Researcher: The target is the transcription regulator PadR from Actinomycetes.

Target sequence: MARSSGFDSGNLSDAAVHILLALTKPRHGYAVMQFLHDASHGHIDIGPASLYTTLKKLTAASLITEVDTEENRRIYHITPHGHEVLTANLERRRQLIAMADSILETS

Starting minibinder sequence: MSADELYDKAERDWEDFAKKFDALDEAIDNGESREEVMRLRRALDEAEIITRQSVVEMFAKKREDDEAALQ

In silico complex, binder last:
């Protein structure tokens, strides 16, 4: 396989990873913004425009879906594909940490 | 204001922002006039400022309430 699909798991930004984690449960955009603020301890400080742009990009890549809203609210949820990409990215991060631990210990 | 009232305001401001974002995006995609695109951009910029403020206010109230509960 020459490369992963569009937003491949190796190219997820930290913000995208956090957004996908937040959207393992259905949430509207305001709630995602609160999740990012709380979970990142200030490392990810994203504004409404940047967050909404990322949500649209993830939707276009089919990593999340905009679920049917009852009252004109935009509710988002991770798709099965998004879950696969997220899981693969987390595994790569785990492997990187293990490799780093090994290398730094043999100094 | 109560934390619930601030959450409701932040939600309303976010949804208004999102609608204006989509309206601008659609206008660009449809090749609408520069005047219309600029008008929509100004409306979106205003909505973003309002949304940032309401979200900041909601988080500040939550922190304040959490601190009071620990005393």
């Amino acid at each position: 396989m020459a490369r992963s699909s569009g937003f491949d798991s190796g190219n997820l930004s930290d913000a995208a990873v956090h957004i996908l984690l937040a959207l393992t449960k259905p949430r509207h955009g305001y709630a995602v913004m609160q999740f990012l603020h709380d979970a990142s301890h200030g490392h990810i400080d994203i504004g409404p425009a940047s967050l909404y742009t990322t949500l649209k990009k993830l939707t276009a890549a089919s990593l999340i879906t905009e679920v049917d809203t009852e009252e004109n609210r935009r509710i988002y949820h991770i798709t099965p594909h998004g879950h696969e990409v997220l899981t693969a990215n987390l595994e790569r991060r785990r492997q990187l940490i293990a490799m780093a631990d090994s290398i730094l210990e043999t100094s | 204001m109560s934390a619930d009232e601030l959450y409701d305001k932040a939600e309303r401001d976010w949804e208004d922002f999102a609608k204006k974002f989509d309206a601008l995006d659609e206008a660009i995609d449809n090749g609408e006039s520069r005047e219309e695109v600029m008008r929509l951009r100004r409306a979106l910029d205003e909505a973003e400022i309002i949304t940032r403020q309401s979200v900041v206010e909601m988080f500040a109230k939550k922190r304040e309430d959490d601190e009071a509960a620990l005393q």

Modeller: All structures and outcomes here are computed predictions, untested by experiment.

Researcher: In the first trial, does the binder replacement p.Met58Tyr improve binding, or is it a liability?

Modeller: Neither; it's predicted to be neutral. Met58, on the binder's second helix, rests against target Tyr30 and Gln34. Tyrosine keeps those contacts and adds a hydrogen bond to Gln34, which may merely replace bonds to water. The starting design remains the template, meaning the best design so far, on which each trial builds.

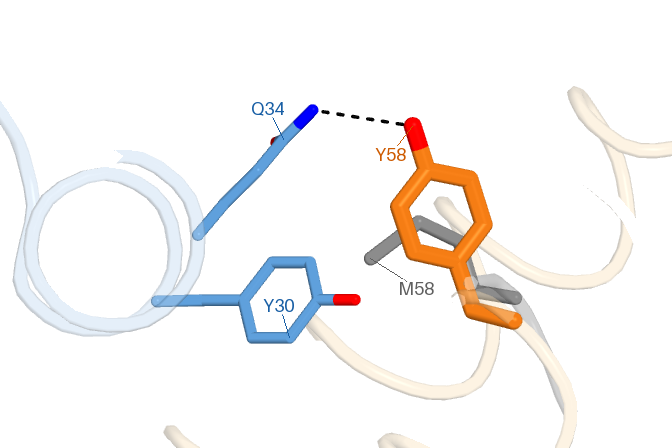
The p.Met58Tyr site with target Tyr30 and Gln34, showing the old side chain in gray, the new one in orange and target residues in blue. Only one of the repeated predictions is pictured each time, with dashes for its possible hydrogen bonds; a bond that most other predictions lack is treated as absent in the text.

Researcher: Is the p.Phe17Glu variant likely to gain or lose affinity?

Modeller: It's predicted to lose a great deal. Phe17, on the first helix, lies against target Pro48, Ala49 and Tyr52. With glutamate, the binder cannot be placed reliably, so there are no new contacts to interpret. A charged group is probably a poor substitute for a ring on this largely nonpolar patch. Phe17 stays.

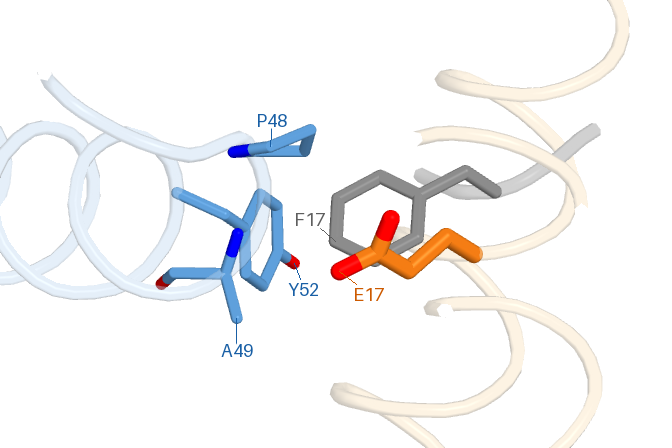
The p.Phe17Glu site with target Pro48, Ala49 and Tyr52.

Researcher: Should p.Glu15Lys go into the affinity-maturation round?

Modeller: It's optional; predicted binding seems unaffected. Glu15, on the first helix, contacts target Arg73 and hydrogen-bonds to the backbone of Arg74. Lysine only grazes target Glu71, Asn72 and Arg73. The contacts don't explain why that loss is tolerated. The template keeps glutamate.

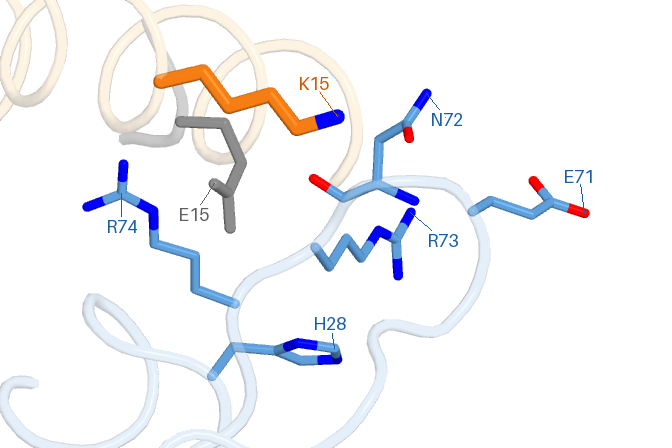
The p.Glu15Lys site with target His28, Glu71, Asn72, Arg73 and Arg74.

Researcher: Is the p.Phe59Leu variant a poorer binder than the template?

Modeller: No, it's modelled as an equivalent binder. At this second-helix position, phenylalanine and leucine both lean on target Gln34 and His37, suggesting that the ring is dispensable. Elsewhere, binder Lys62 gains a salt bridge to target Asp38, while binder Tyr7 loses touch with target Tyr30. The template is unchanged.

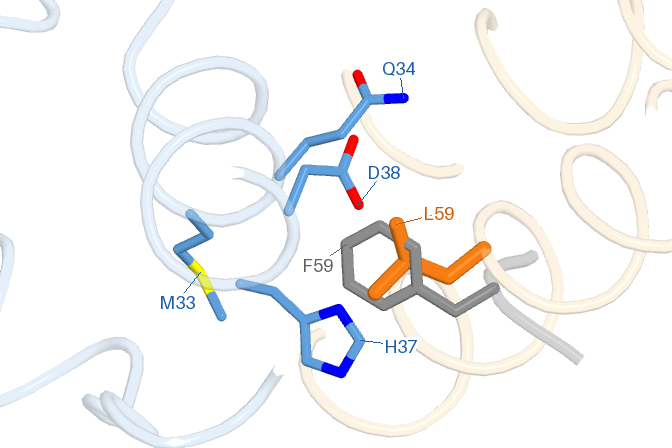
The p.Phe59Leu site with target Met33, Gln34, His37 and Asp38.

Researcher: Does p.Asp4Glu help binding or hinder it?

Modeller: Neither, according to the prediction. Position 4 sits early in the binder's first helix, and neither side chain makes lasting contact with the target. Lengthening it while keeping the charge presumably matters little there, and Asp4 stays.

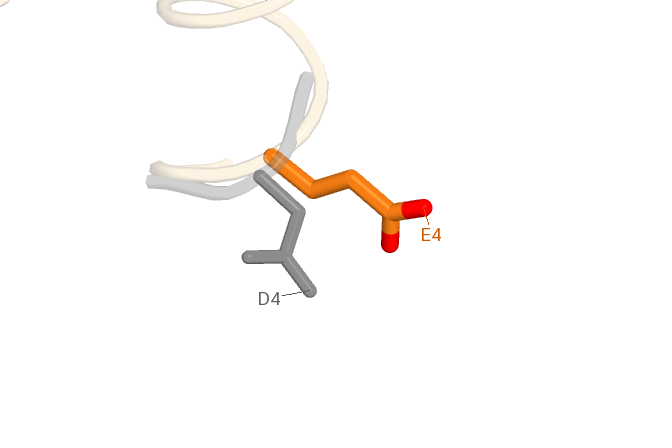
The p.Asp4Glu site, with no target residue near enough to draw.

Researcher: Assess whether p.Glu11Lys is likely to raise or lower affinity.

Modeller: Likely neither; predicted affinity holds. Glu11, on the first helix, touches target Tyr30 and forms a salt bridge with Arg73. Lysine gives up the bridge and lies against target His28 and Tyr30. Binder Glu15 also picks up target His28, and binder Val55 reaches target Tyr30, which may offset the loss. The template retains Glu11.

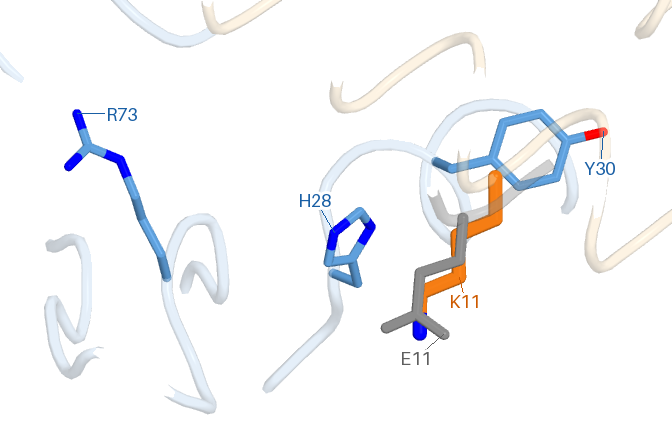
The p.Glu11Lys site with target His28, Tyr30 and Arg73.

Researcher: Does p.Phe59Asp belong in the affinity-maturation round?

Modeller: Yes; it seems to boost predicted binding greatly. Where phenylalanine rests on target Gln34 and His37, aspartate hydrogen-bonds to His37, despite the nearby negative charge of target Asp38. Binder Thr51 gains contact with target Met33, and binder Val55 with His37. Meanwhile, binder Phe21 parts from target Lys56, and binder Glu48 from target Ala49. Since leucine is neutral here, the benefit may come from a short polar partner for the histidine, or from the accompanying shift in packing. This variant becomes the template.

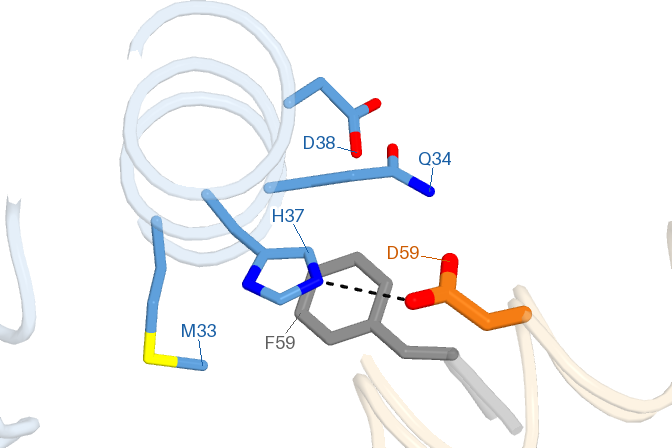
The p.Phe59Asp site with target Met33, Gln34, His37 and Asp38.

Researcher: Is the p.Glu15Asn variant a poorer binder than this new template?

Modeller: Yes, it's predicted to be poorer. In this template, binder Glu15 has a salt bridge to target Arg74 as well as the backbone hydrogen bond and the Arg73 contact. Asparagine trades these for a hydrogen bond to target His28. The recently gained contacts of binder Thr51 and Val55 also disappear, though hydrogen bonds form elsewhere. Lysine is tolerated in the starting design, which lacks that bridge, so glutamate may matter more in this setting. It stays.

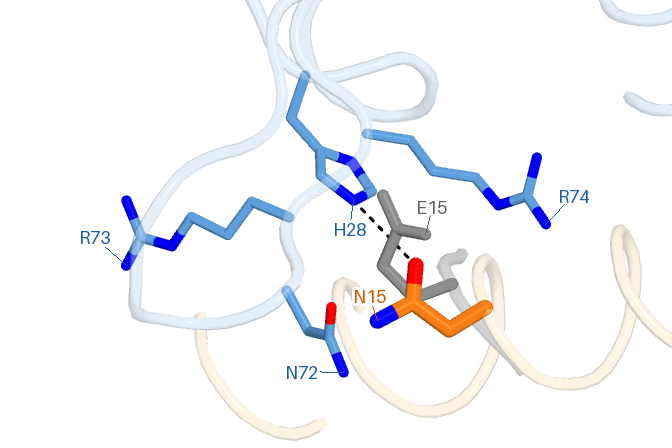
The p.Glu15Asn site with target His28, Asn72, Arg73 and Arg74.

Researcher: Is p.Phe21Tyr an improvement or a liability?

Modeller: Neither; its computed effect is neutral. Phe21, on the first helix, sits against target Ala49 and Tyr52. Tyrosine does the same and adds a hydrogen bond to target Thr53. The shared ring probably does the useful work, and the template keeps Phe21.

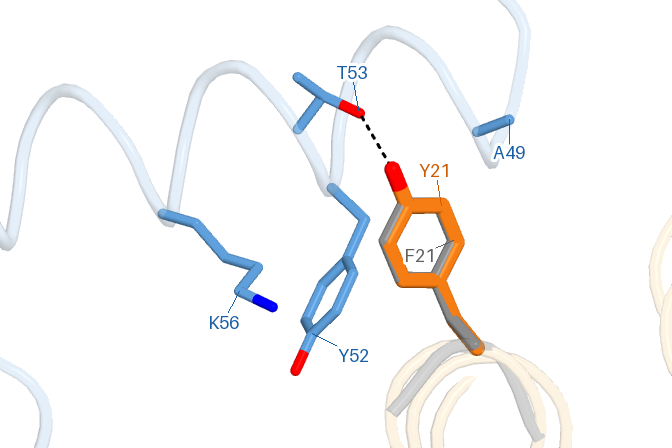
The p.Phe21Tyr site with target Ala49, Tyr52, Thr53 and Lys56.

Researcher: Would the p.Glu48Asp variant gain or lose affinity?

Modeller: Probably neither; affinity is expected to hold. Binder Glu48, on the second helix, touches target Pro48, and the shorter aspartate still reaches it. With charge and contact preserved, the extra length appears unimportant. The replacement isn't carried forward.

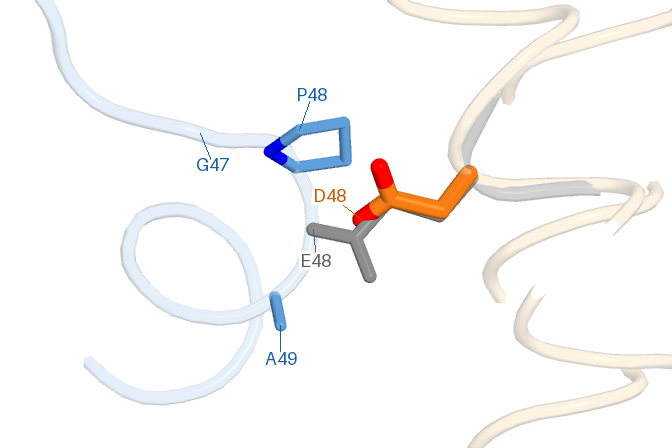
The p.Glu48Asp site with target Gly47, Pro48 and Ala49.

Researcher: Should affinity maturation include p.Glu15Tyr?

Modeller: No; it seems to undermine predicted binding severely. Tyrosine lies along target Asn72, Arg73 and Arg74, but lacks glutamate's salt bridge and backbone hydrogen bond to Arg74. As with asparagine, binder Thr51 also loses target Met33. In this template, surface contact from a bulky ring apparently cannot replace those polar links. Glu15 remains.

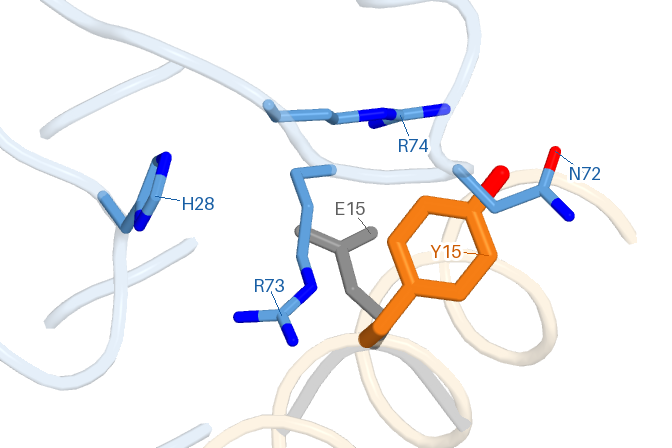
The p.Glu15Tyr site with target His28, Asn72, Arg73 and Arg74.

Researcher: Does p.Thr51Phe make a poorer binder than the template?

Modeller: No, it's predicted to make a better one. Thr51, on the binder's second helix, touches target Met33 and Pro48. Phenylalanine keeps both and extends to target Tyr30, so the larger nonpolar side chain plausibly fills this hydrophobic space more fully. Its neighbours adjust: binder Tyr7 gains target Gln34, while binder Trp14 and Val55 lose target Met33 and His37, respectively. Binder Asp59 also no longer sits close to target Asp38, which may ease repulsion. The template now carries p.Thr51Phe + p.Phe59Asp.

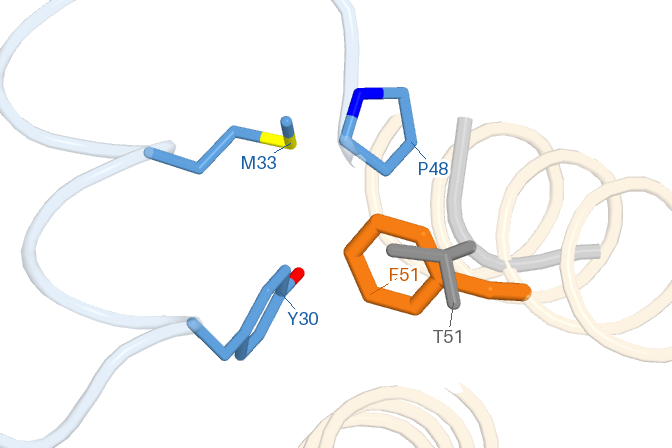
The p.Thr51Phe site with target Tyr30, Met33 and Pro48.

Researcher: Does p.Ala18Leu improve binding, or is it a liability?

Modeller: It's a large predicted liability. Ala18, on the first helix, sits against target Tyr52. Leucine touches target Arg74 too, but binder Tyr7 loses its hydrogen bond to target His28 and its packing against His28 and Gln34. Although binder Val55 and Met58 gain target Tyr30, the added bulk probably nudges the helix out of a close fit. Alanine stays.

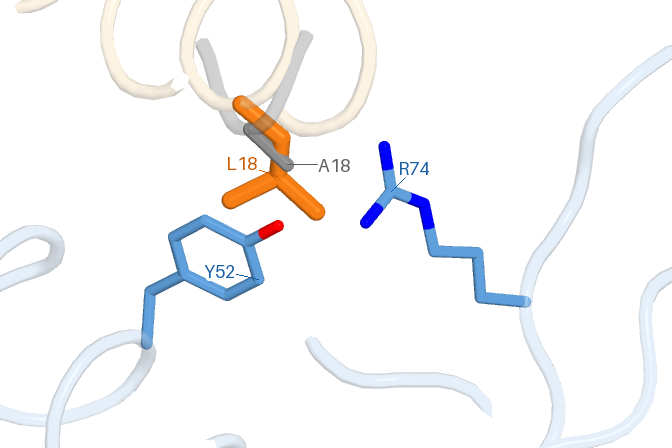
The p.Ala18Leu site with target Tyr52 and Arg74.

Researcher: Assess whether the p.Arg52Leu variant is likely to gain or lose affinity.

Modeller: Likely neither; modelled affinity is about the same. Binder Arg52, on the second helix, rests against target Pro48, as does leucine. That suggests the contact relies on the hydrocarbon part of the side chain, with little need for its charge. The template keeps arginine.

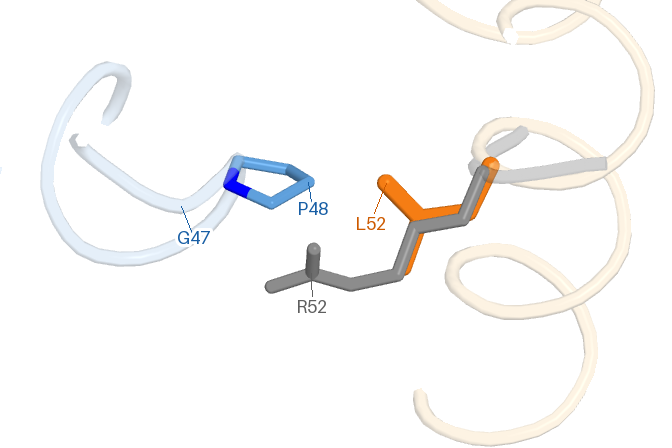
The p.Arg52Leu site with target Gly47 and Pro48.

Researcher: Should p.Phe17Gln go forward to affinity maturation?

Modeller: No; it's predicted to weaken binding sharply. Binder Phe17 covers target Pro48 and Ala49 in this template, whereas glutamine only brushes Pro48. Binder Glu48 loses that proline too. Glutamine is uncharged yet fares badly, like glutamate, so losing the large nonpolar ring is the likely common cause. Phe17 is retained.

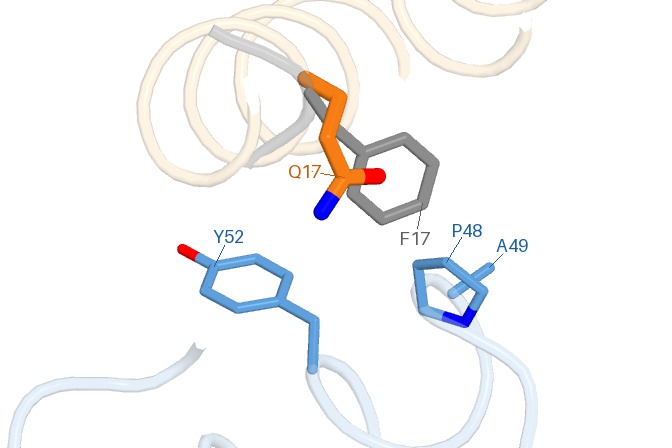
The p.Phe17Gln site with target Pro48, Ala49 and Tyr52.

Researcher: Is the p.Glu36Val variant a poorer binder than the template?

Modeller: No, the prediction makes it equivalent. Position 36 is on the binder's second helix, where neither glutamate nor valine steadily engages the target, which probably explains the indifference. The template stands.

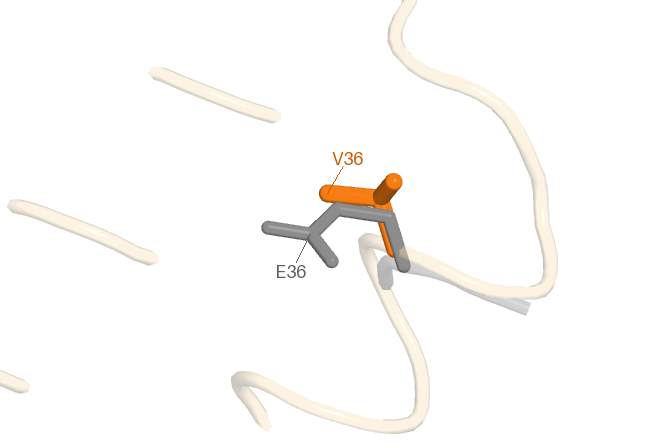
The p.Glu36Val site, with no target residue near enough to draw.

Researcher: Which design is best overall?

Modeller: The p.Thr51Phe + p.Phe59Asp variant, which has a confidently modelled interface and is predicted to bind far better than the starting design.

Its sequence: MSADELYDKAERDWEDFAKKFDALDEAIDNGESREEVMRLRRALDEAEIIFRQSVVEMDAKKREDDEAALQ

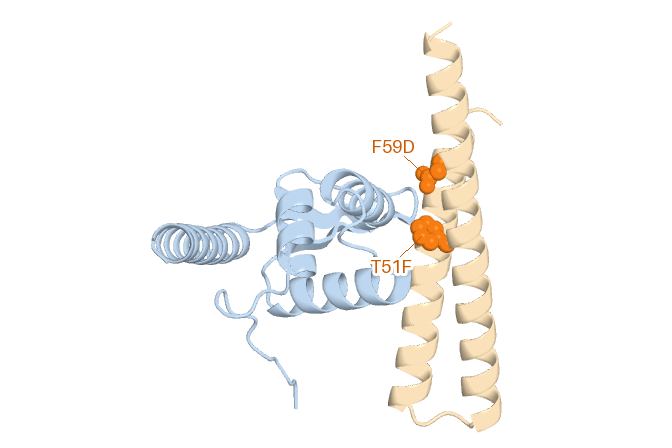
The whole final complex, with the target in pale blue, the binder in pale orange and the side chains of p.Thr51Phe + p.Phe59Asp as orange spheres.

Researcher: What does this target want from a binder?

Modeller: The predictions favor an aromatic core. Binder Phe17 covers target Pro48 and Ala49, binder Phe51 spans target Tyr30, Met33 and Pro48, and either phenylalanine or tyrosine suits binder position 21. Binder Trp14 nestles among target Gly29, Tyr30, Pro48, Leu51 and Tyr52, though no trial tests it. Binder position 18 appears to need a small side chain against target Tyr52.

Around that core, they favor well-placed polar groups: binder Glu15 by target Arg73 and Arg74, and aspartate over phenylalanine or leucine at binder position 59, although Asp59 has no steady target contact in the final complex. Binder Asp22 pairs with target Lys56 and Arg74, binder Asp25 with Lys56, and binder Tyr7 with target His28, but these positions are also untested.

The predictions argue against glutamate or glutamine at binder position 17, leucine's bulk at 18, and asparagine or tyrosine at 15. The replacements tried at 4, 11, 36, 48, 52 and 58 change little, and an extra hydrogen bond alone is no assurance of better predicted binding.